User: The target is a HEPN domain-containing protein from Planctomycetaceae.

Target sequence: MTDLDLLNAFESCQMSHQEWTHEAHLRVAYLYCKECELELAIDKMTSGLKALNAAHGVVDAPERGYHETITQAFMRLVAQNLRLSSVVSDSMLFIEQHPELKNRRVLLCYYTRDRIMSPEAKVTFLEPDLAPFTQTGLVHKDCTS

Starting minibinder: SERARAFNLLLSLYERFERSDEFDAEEIRFAIRLAEVYAKKYGNEIFRLLLERLRKIAEERER

All structures and effects on binding here are computed from a model's assessment of the interface, not measured.

The first variant changes binder arginine 3 to phenylalanine, serine 12 to alanine, arginine 19 to lysine and isoleucine 46 to lysine. On the target, Arg3 contacts Gln97, Pro99 and Glu100, Ser12 grazes Arg105, Arg19 adjoins Arg113, and Ile46 rests against Glu100 and Val106. Is it a weaker or stronger partner?

Model: Weaker, the prediction says, so the starting design remains the incumbent. The binder sits differently, and none of the new residues makes steady contact. Lysine may suit target Val106's nonpolar surface poorly, though simultaneous mutations obscure the cause.

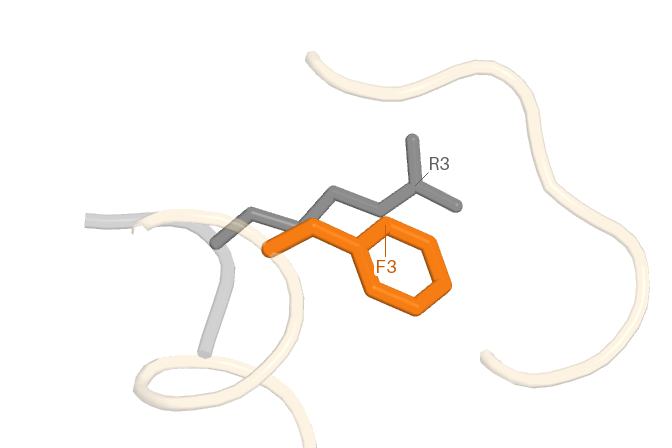
Arginine 3 to phenylalanine, with the old binder overlaid on the new pose: old side chain gray, new orange, and no target residues (otherwise blue) within range. The close-ups each come from a single predicted structure, whose polar contacts are dashed; a bond that most other predictions lack is treated as absent in the text.

User: Next are serine 1 to threonine, phenylalanine 7 to valine, glutamate 15 to lysine and arginine 19 to lysine. Binder Ser1 brushes target Pro99, and Arg19 neighbors target Arg113. Phe7 lies against target Glu100, Asn103, Val106 and Cys109, while Glu15 forms salt bridges with target Arg105 and Arg113. Which way does binding move?

Model: Downward, in the model. The pose changes, leaving the mutated positions without lasting contacts. Valine probably covers too little of the ring's patch, and Lys15 would bring positive charge toward the target's arginines.

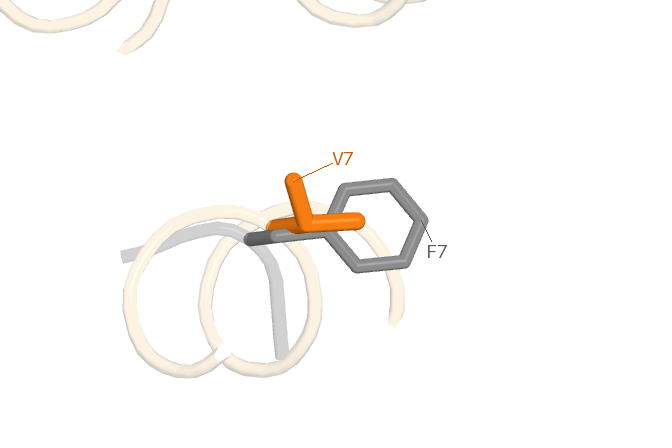
Phenylalanine 7 to valine, with the old binder overlaid on the new pose and no target residue within range.

User: Take leucine 11 to isoleucine, glutamate 18 to glutamine, phenylalanine 47 to lysine and leucine 49 to methionine. Leu11 touches target Arg105, Glu18 nothing consistently, Phe47 target Glu100, and Leu49 target Tyr110 and Ala131. Claim: variant and incumbent bind about equally. True or false?

Model: False; predicted binding is far worse. Ile11 and Met49 keep the old contacts, and Met49 adds target Cys109. Binder Lys47 and Arg3 lose target Glu100, and Phe7 loses target Cys109. These shifts don't clearly explain so large a drop.

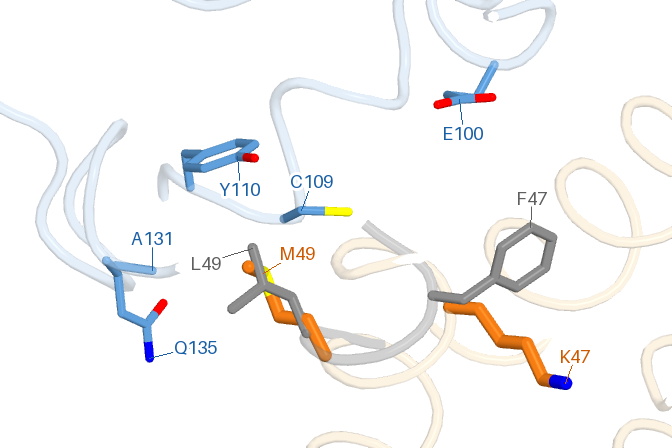
Leucine 49 to methionine and phenylalanine 47 to lysine, with target Glu100, Cys109, Tyr110 and Ala131.

User: Consider phenylalanine 7 to lysine, glutamate 45 to threonine, isoleucine 46 to phenylalanine and leucine 49 to valine. Binder Phe7 and Ile46 share target Val106, Glu45 hydrogen-bonds to target Gln80 and Thr134, and Leu49 meets target Tyr110. How does this fare?

Model: Far worse, computationally, with no reliable placement of the binder. Putting a charge and a bulky ring around target Val106 plausibly spoils the nonpolar fit.

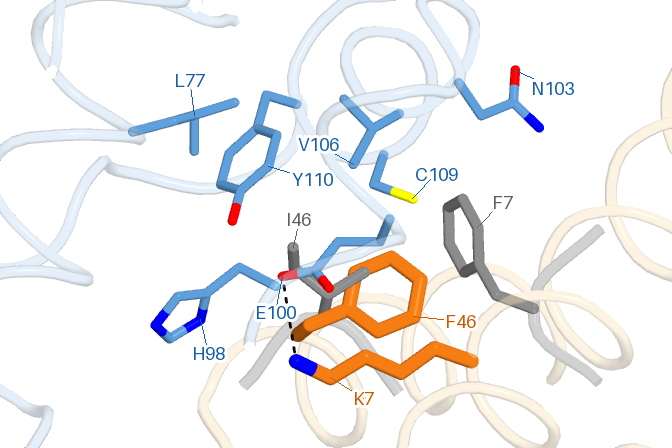
Phenylalanine 7 to lysine and isoleucine 46 to phenylalanine, with target Glu100, Asn103, Val106 and Cys109.

User: Suppose we change arginine 3 to glutamine and leucine 49 to valine. In the binder's first helix, Arg3 forms a salt bridge with target Glu100; in its third, Leu49 touches target Tyr110 and Ala131. Does the hold change?

Model: Yes, it is predicted to hold on better, and this variant becomes the incumbent. Gln3 keeps only target Pro99, and Val49 only target Tyr110. Binder Phe7 loses target Cys109, but Tyr14 gains a hydrogen bond to target Leu108's backbone, and Glu45 settles against target Leu84 and Thr134. Somewhat shorter side chains may let the helices seat better, though neither mutation can be credited alone.

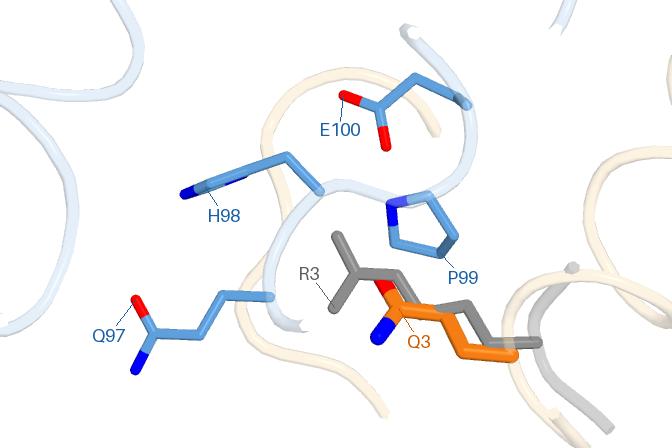
Arginine 3 to glutamine, with target Gln97, His98, Pro99 and Glu100.

User: Now glutamine 3 to phenylalanine, leucine 11 to glutamate, glutamate 15 to tyrosine and glutamate 45 to tyrosine. On the target, Gln3 touches Pro99, Leu11 touches Arg105, Glu15 pairs with Arg105 and Arg113, and Glu45 hydrogen-bonds to Thr134. Weaker or stronger?

Model: Much weaker, the model suggests. Phe3 adds target Glu100, Tyr45 bonds to target Pro132's backbone, and binder Glu11 and Glu18 form salt bridges with target Arg105 and Arg113, respectively. However, position 15's salt bridges disappear, as does binder Asn8's bond to target Asn103. The new pairings apparently cannot substitute for the originals.

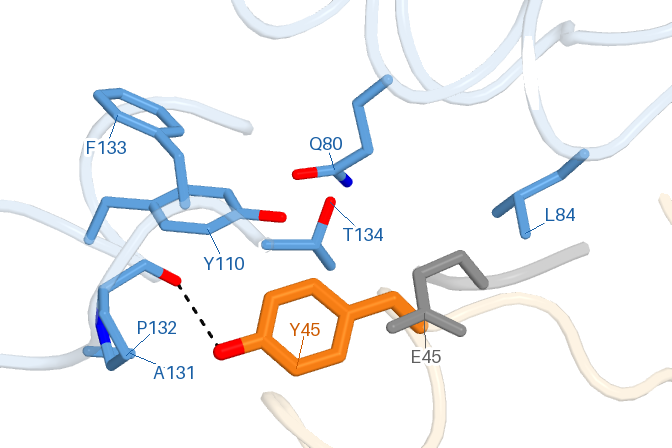
Glutamate 45 to tyrosine, with target Gln80, Leu84, Pro132 and Thr134.

User: Another combines glutamine 3 to arginine, phenylalanine 7 to tyrosine, leucine 11 to lysine and valine 49 to lysine. These binder positions touch target Pro99, Val106, Arg105 and Tyr110, respectively. In which direction does that push binding?

Model: Sharply downward, by prediction, and no dependable pose emerges. Lys11 may repel target Arg105, while Tyr7's hydroxyl and Lys49's charge could be costly to bury.

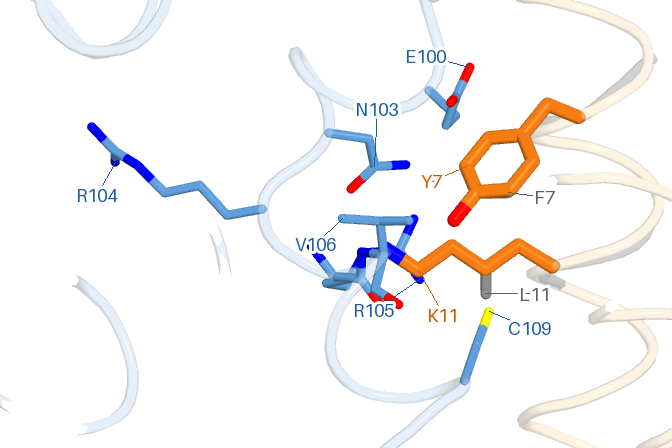
Phenylalanine 7 to tyrosine and leucine 11 to lysine, overlaid on the earlier pose, with target Asn103, Arg105 and Val106.

User: Take phenylalanine 7 to leucine and isoleucine 46 to tyrosine. Both binder residues touch target Glu100 and Val106, and Ile46 now also reaches target Cys109 and Tyr110. Variant and incumbent bind about equally: true or false?

Model: False; modelled binding is far worse. The binder shifts, and neither replacement stays in contact. Both remain largely hydrophobic, so shape probably matters here as well as greasiness.

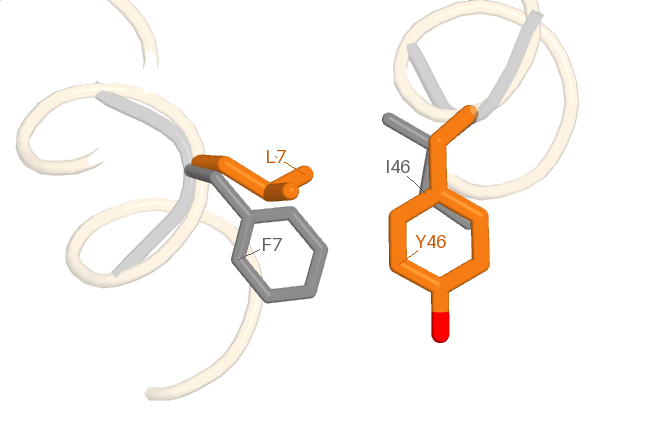
Isoleucine 46 to tyrosine and phenylalanine 7 to leucine, with the old binder overlaid on the new pose and no target residue within range.

User: How does serine 1 to leucine with arginine 53 to asparagine fare? Binder Ser1 skims target Pro99, and Arg53 leans on target Leu130.

Model: Far worse, in the prediction. Leu1 makes no steady contact, Asn53 bonds to target Cys109's backbone instead of meeting Leu130, and binder Tyr14 loses its hydrogen bond. Asparagine may be too short to reach target Leu130, although Leu1 could also contribute.

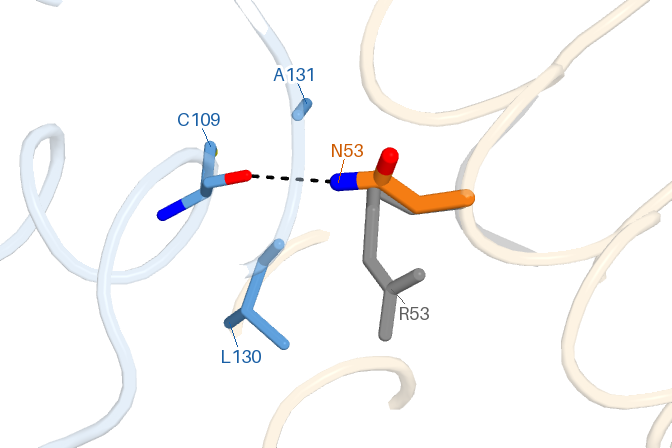
Arginine 53 to asparagine, with target Cys109, Leu130 and Ala131.

User: Binder Ala4 touches target Pro99, and Ile46 spans target Glu100, Val106, Cys109 and Tyr110. With alanine 4 to proline and isoleucine 46 to valine, does the binder hold on differently?

Model: Yes, it is expected to lose much of its hold. Pro4 still meets target Pro99, but Val46 retains only target Glu100. Removing one carbon may leave the nonpolar patch underfilled, and proline may disturb the binder's first helix.

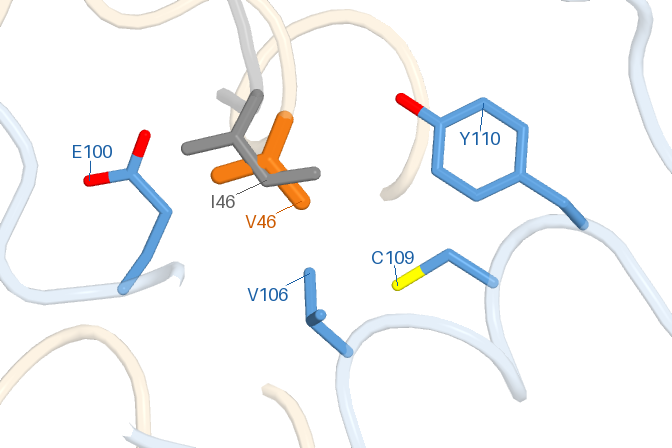
Isoleucine 46 to valine, with target Glu100, Val106, Cys109 and Tyr110.

User: Next come alanine 4 to leucine, tyrosine 14 to phenylalanine, glycine 43 to valine and glutamate 45 to aspartate. On the target, Ala4 meets Pro99, Tyr14 bonds to Leu108's backbone, and Glu45 contacts Leu84 and Thr134. Gly43, in a binder loop, has no steady partner. Weaker or stronger?

Model: Much weaker, as modelled. Leu4 and Asp45 preserve their contacts, Phe14 lacks the hydrogen-bonding hydroxyl, and Val43 grazes target Leu84 and His98. Contacts explain little here; the loop may need glycine's flexibility.

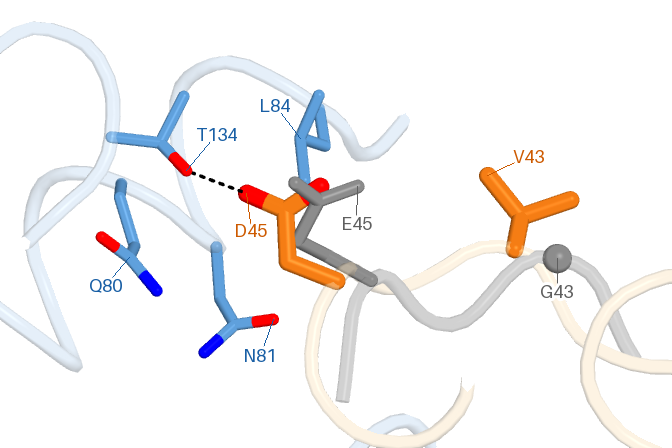
Glutamate 45 to aspartate and glycine 43 to valine, with target Gln80, Asn81, Leu84 and Thr134.

User: What about glutamate 18 to leucine with glutamate 45 to aspartate? Binder Glu18 just brushes target Leu130, while Glu45 lies against target Leu84 and Thr134. Which way does binding go?

Model: Downward, the model predicts. Leu18 finds no lasting partner. Asp45 still bonds to target Thr134 but no longer nestles against it, and binder Ile46 loses target Tyr110. The shorter acid may fit less snugly, though its effect isn't isolated.

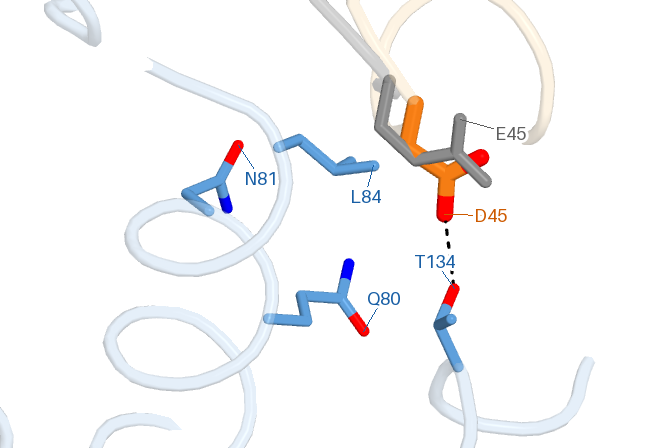
Glutamate 45 to aspartate, with target Gln80, Asn81, Leu84 and Thr134.

User: Consider asparagine 8 to arginine, glutamate 15 to tyrosine, glutamate 18 to glutamine and arginine 53 to isoleucine. Binder Asn8 bonds to target Asn103, Glu15 pairs with target Arg105 and Arg113, and Glu18 and Arg53 border target Leu130. True or false: binding stays about equal?

Model: False; the prediction is far worse and gives no trustworthy pose. Removing acids and adding an arginine probably suits this positively charged stretch of target poorly.

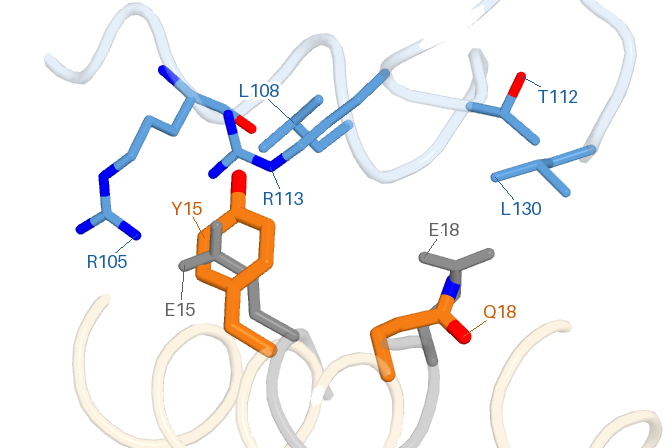
Glutamate 15 to tyrosine and glutamate 18 to glutamine, overlaid on the earlier pose, with target Arg105, Arg113 and Leu130.

User: Now alanine 4 to glutamine, asparagine 44 to serine, phenylalanine 47 to leucine and arginine 53 to glutamine. Ala4 touches target Pro99, Asn44 bonds to target Glu100, Phe47 currently has no steady contact, and Arg53 rests on target Leu130. How does this compare?

Model: It is predicted to fare better, making it the new incumbent. On the target, Gln4 adds Lys102, Ser44 keeps the Glu100 bond, Leu47 skims Glu100, and Gln53 bonds to Leu130's backbone. Binder Gln3 gains a bond to target Glu100 and Phe7 regains target Cys109, while Tyr14 loses its bond and Ile46 loses target Tyr110. Neutral polar side chains seem to suit the interface's edges, but the credit cannot be divided.

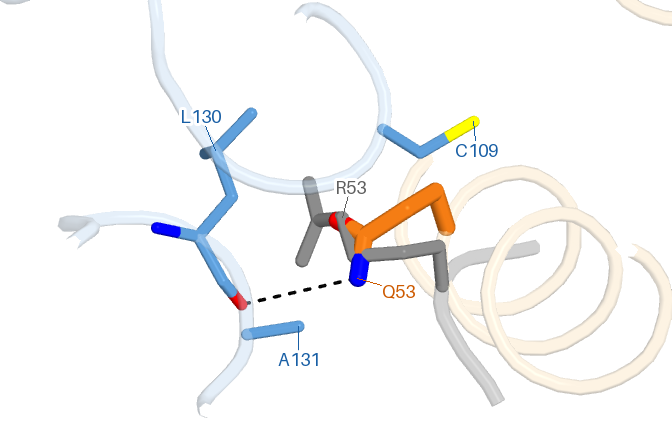
Arginine 53 to glutamine, with target Cys109, Leu130 and Ala131.

User: Binder Glu18 now touches nothing consistently, and Val49 sits against target Cys109 and Tyr110. If we introduce glutamate 18 to histidine and valine 49 to alanine, does the hold change?

Model: Yes, the modelled hold weakens. His18 also lacks a partner, and Ala49 keeps only target Tyr110. Alanine is probably too small to fill the space, though histidine may share the blame.

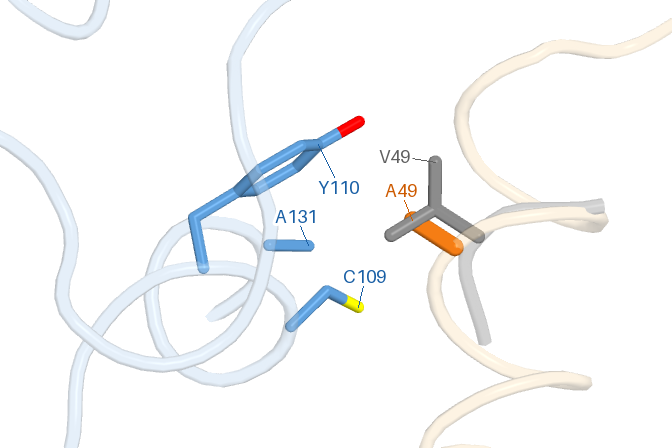
Valine 49 to alanine, with target Cys109, Tyr110 and Ala131.

User: Take glutamine 4 to isoleucine, leucine 11 to glutamine, serine 12 to glutamate and glutamine 53 to glycine. On the target, Gln4 touches Pro99 and Lys102, Leu11 and, lightly, Ser12 meet Arg105, and Gln53 bonds to Leu130. Weaker or stronger?

Model: Much weaker, computationally. Ile4 keeps only target Pro99, Gln11 bonds to target Arg105's backbone, and Glu12 and Gly53 make no steady contact. Binder Lys56 also loses its bond to target Leu130. Glycine may loosen the third helix, and glutamine probably covers the arginine's hydrocarbon stem less well than leucine.

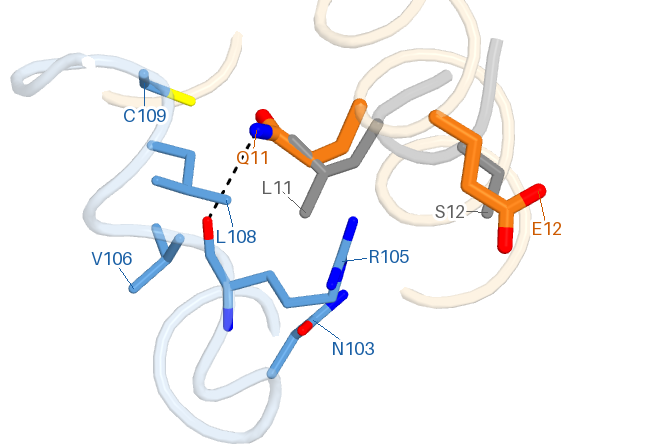
Leucine 11 to glutamine and serine 12 to glutamate, with target Asn103, Arg105 and Leu108.

User: Binder Asn8 hydrogen-bonds to target Asn103, and Ser44 to target Glu100. Where do asparagine 8 to glutamine and serine 44 to arginine push binding?

Model: Steeply downward, in the prediction, with no convincing placement. Arginine could in principle pair with target Glu100, but both sites may only have room for short side chains.

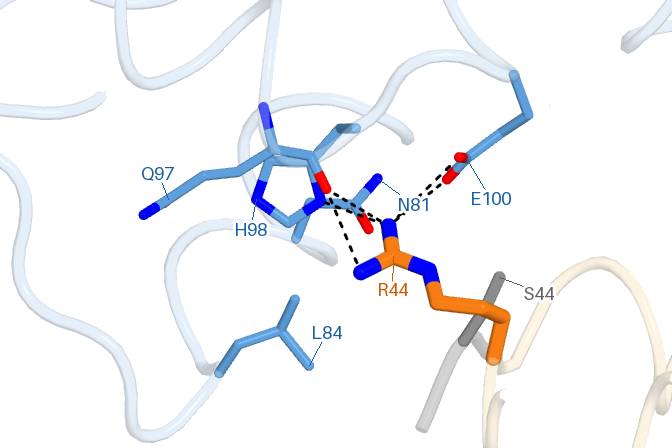
Serine 44 to arginine, with target Leu84, Gln97, His98 and Glu100.

User: Consider leucine 11 to isoleucine, glutamate 15 to glutamine, glutamate 45 to phenylalanine and lysine 56 to valine. On the target, Leu11 touches Arg105, Glu15 pairs with Arg105 and Arg113, Glu45 bonds to Thr134, and Lys56 bonds to Leu130's backbone. Binding is about equal: true or false?

Model: False; it is predicted to be far worse. Ile11 keeps its contact, but Gln15 trades the salt bridges for a hydrogen bond to target Arg105. Phe45 lies against target Gln80, Leu84 and Thr134 without hydrogen bonding, and Val56 loses contact. Nonpolar contact apparently cannot replace those polar interactions.

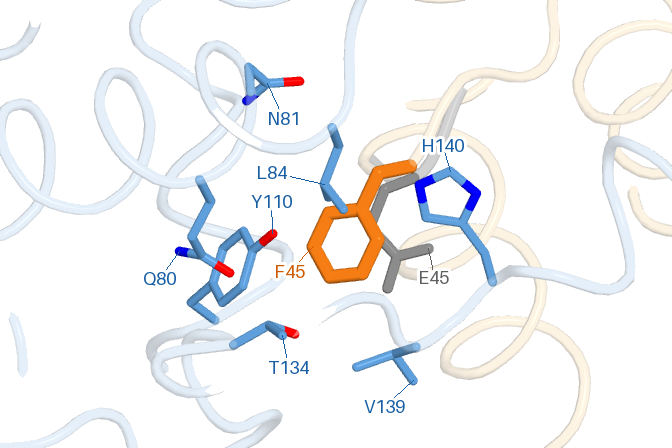
Glutamate 45 to phenylalanine, with target Gln80, Leu84 and Thr134.

User: Which design comes out best overall?

Model: The incumbent, with binder Gln3, Gln4, Ser44, Leu47, Val49 and Gln53. Its interface is confidently modelled, and it is predicted to bind better than the starting design.

Final sequence: SEQQRAFNLLLSLYERFERSDEFDAEEIRFAIRLAEVYAKKYGSEILRVLLEQLRKIAEERER

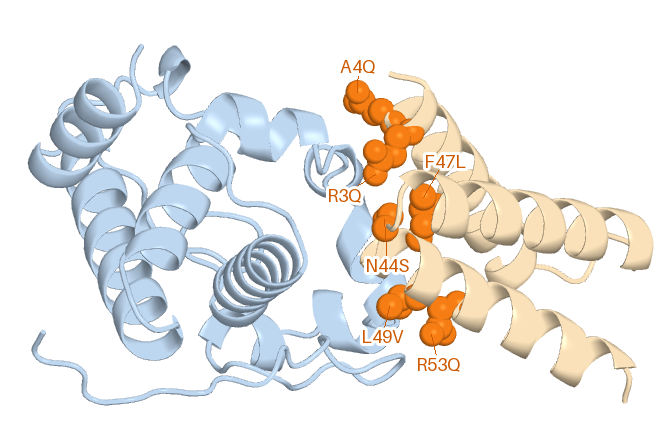
The final complex, with the target pale blue, the binder pale orange and side chains that differ from the start as orange spheres.

User: What does this target want from a binder?

Model: Every variant combines mutations, so individual preferences are inferences. The predictions favor a closely fitted hydrophobic center: binder Phe7, Ile46, Val49 and Leu50 covering target Val106, Cys109 and Tyr110. Beside it, they favor binder Leu11 against target Arg105, and an acid at position 15 pairing with target Arg105 and Arg113.

Around the edges, they favor short polar side chains at binder positions 8 and 44, bonding to target Asn103 and Glu100, and Glu45 against target Leu84 and Thr134. Glutamines at binder positions 3 and 4 suit the area around target Pro99, while binder Gln53 and Lys56 reach target Leu130's backbone.

The predictions disfavor charging the hydrophobic center, reshaping binder Phe7 or Ile46, shrinking Val49, removing Glu15's charge, lengthening positions 8 and 44, and putting aromatic rings at position 45.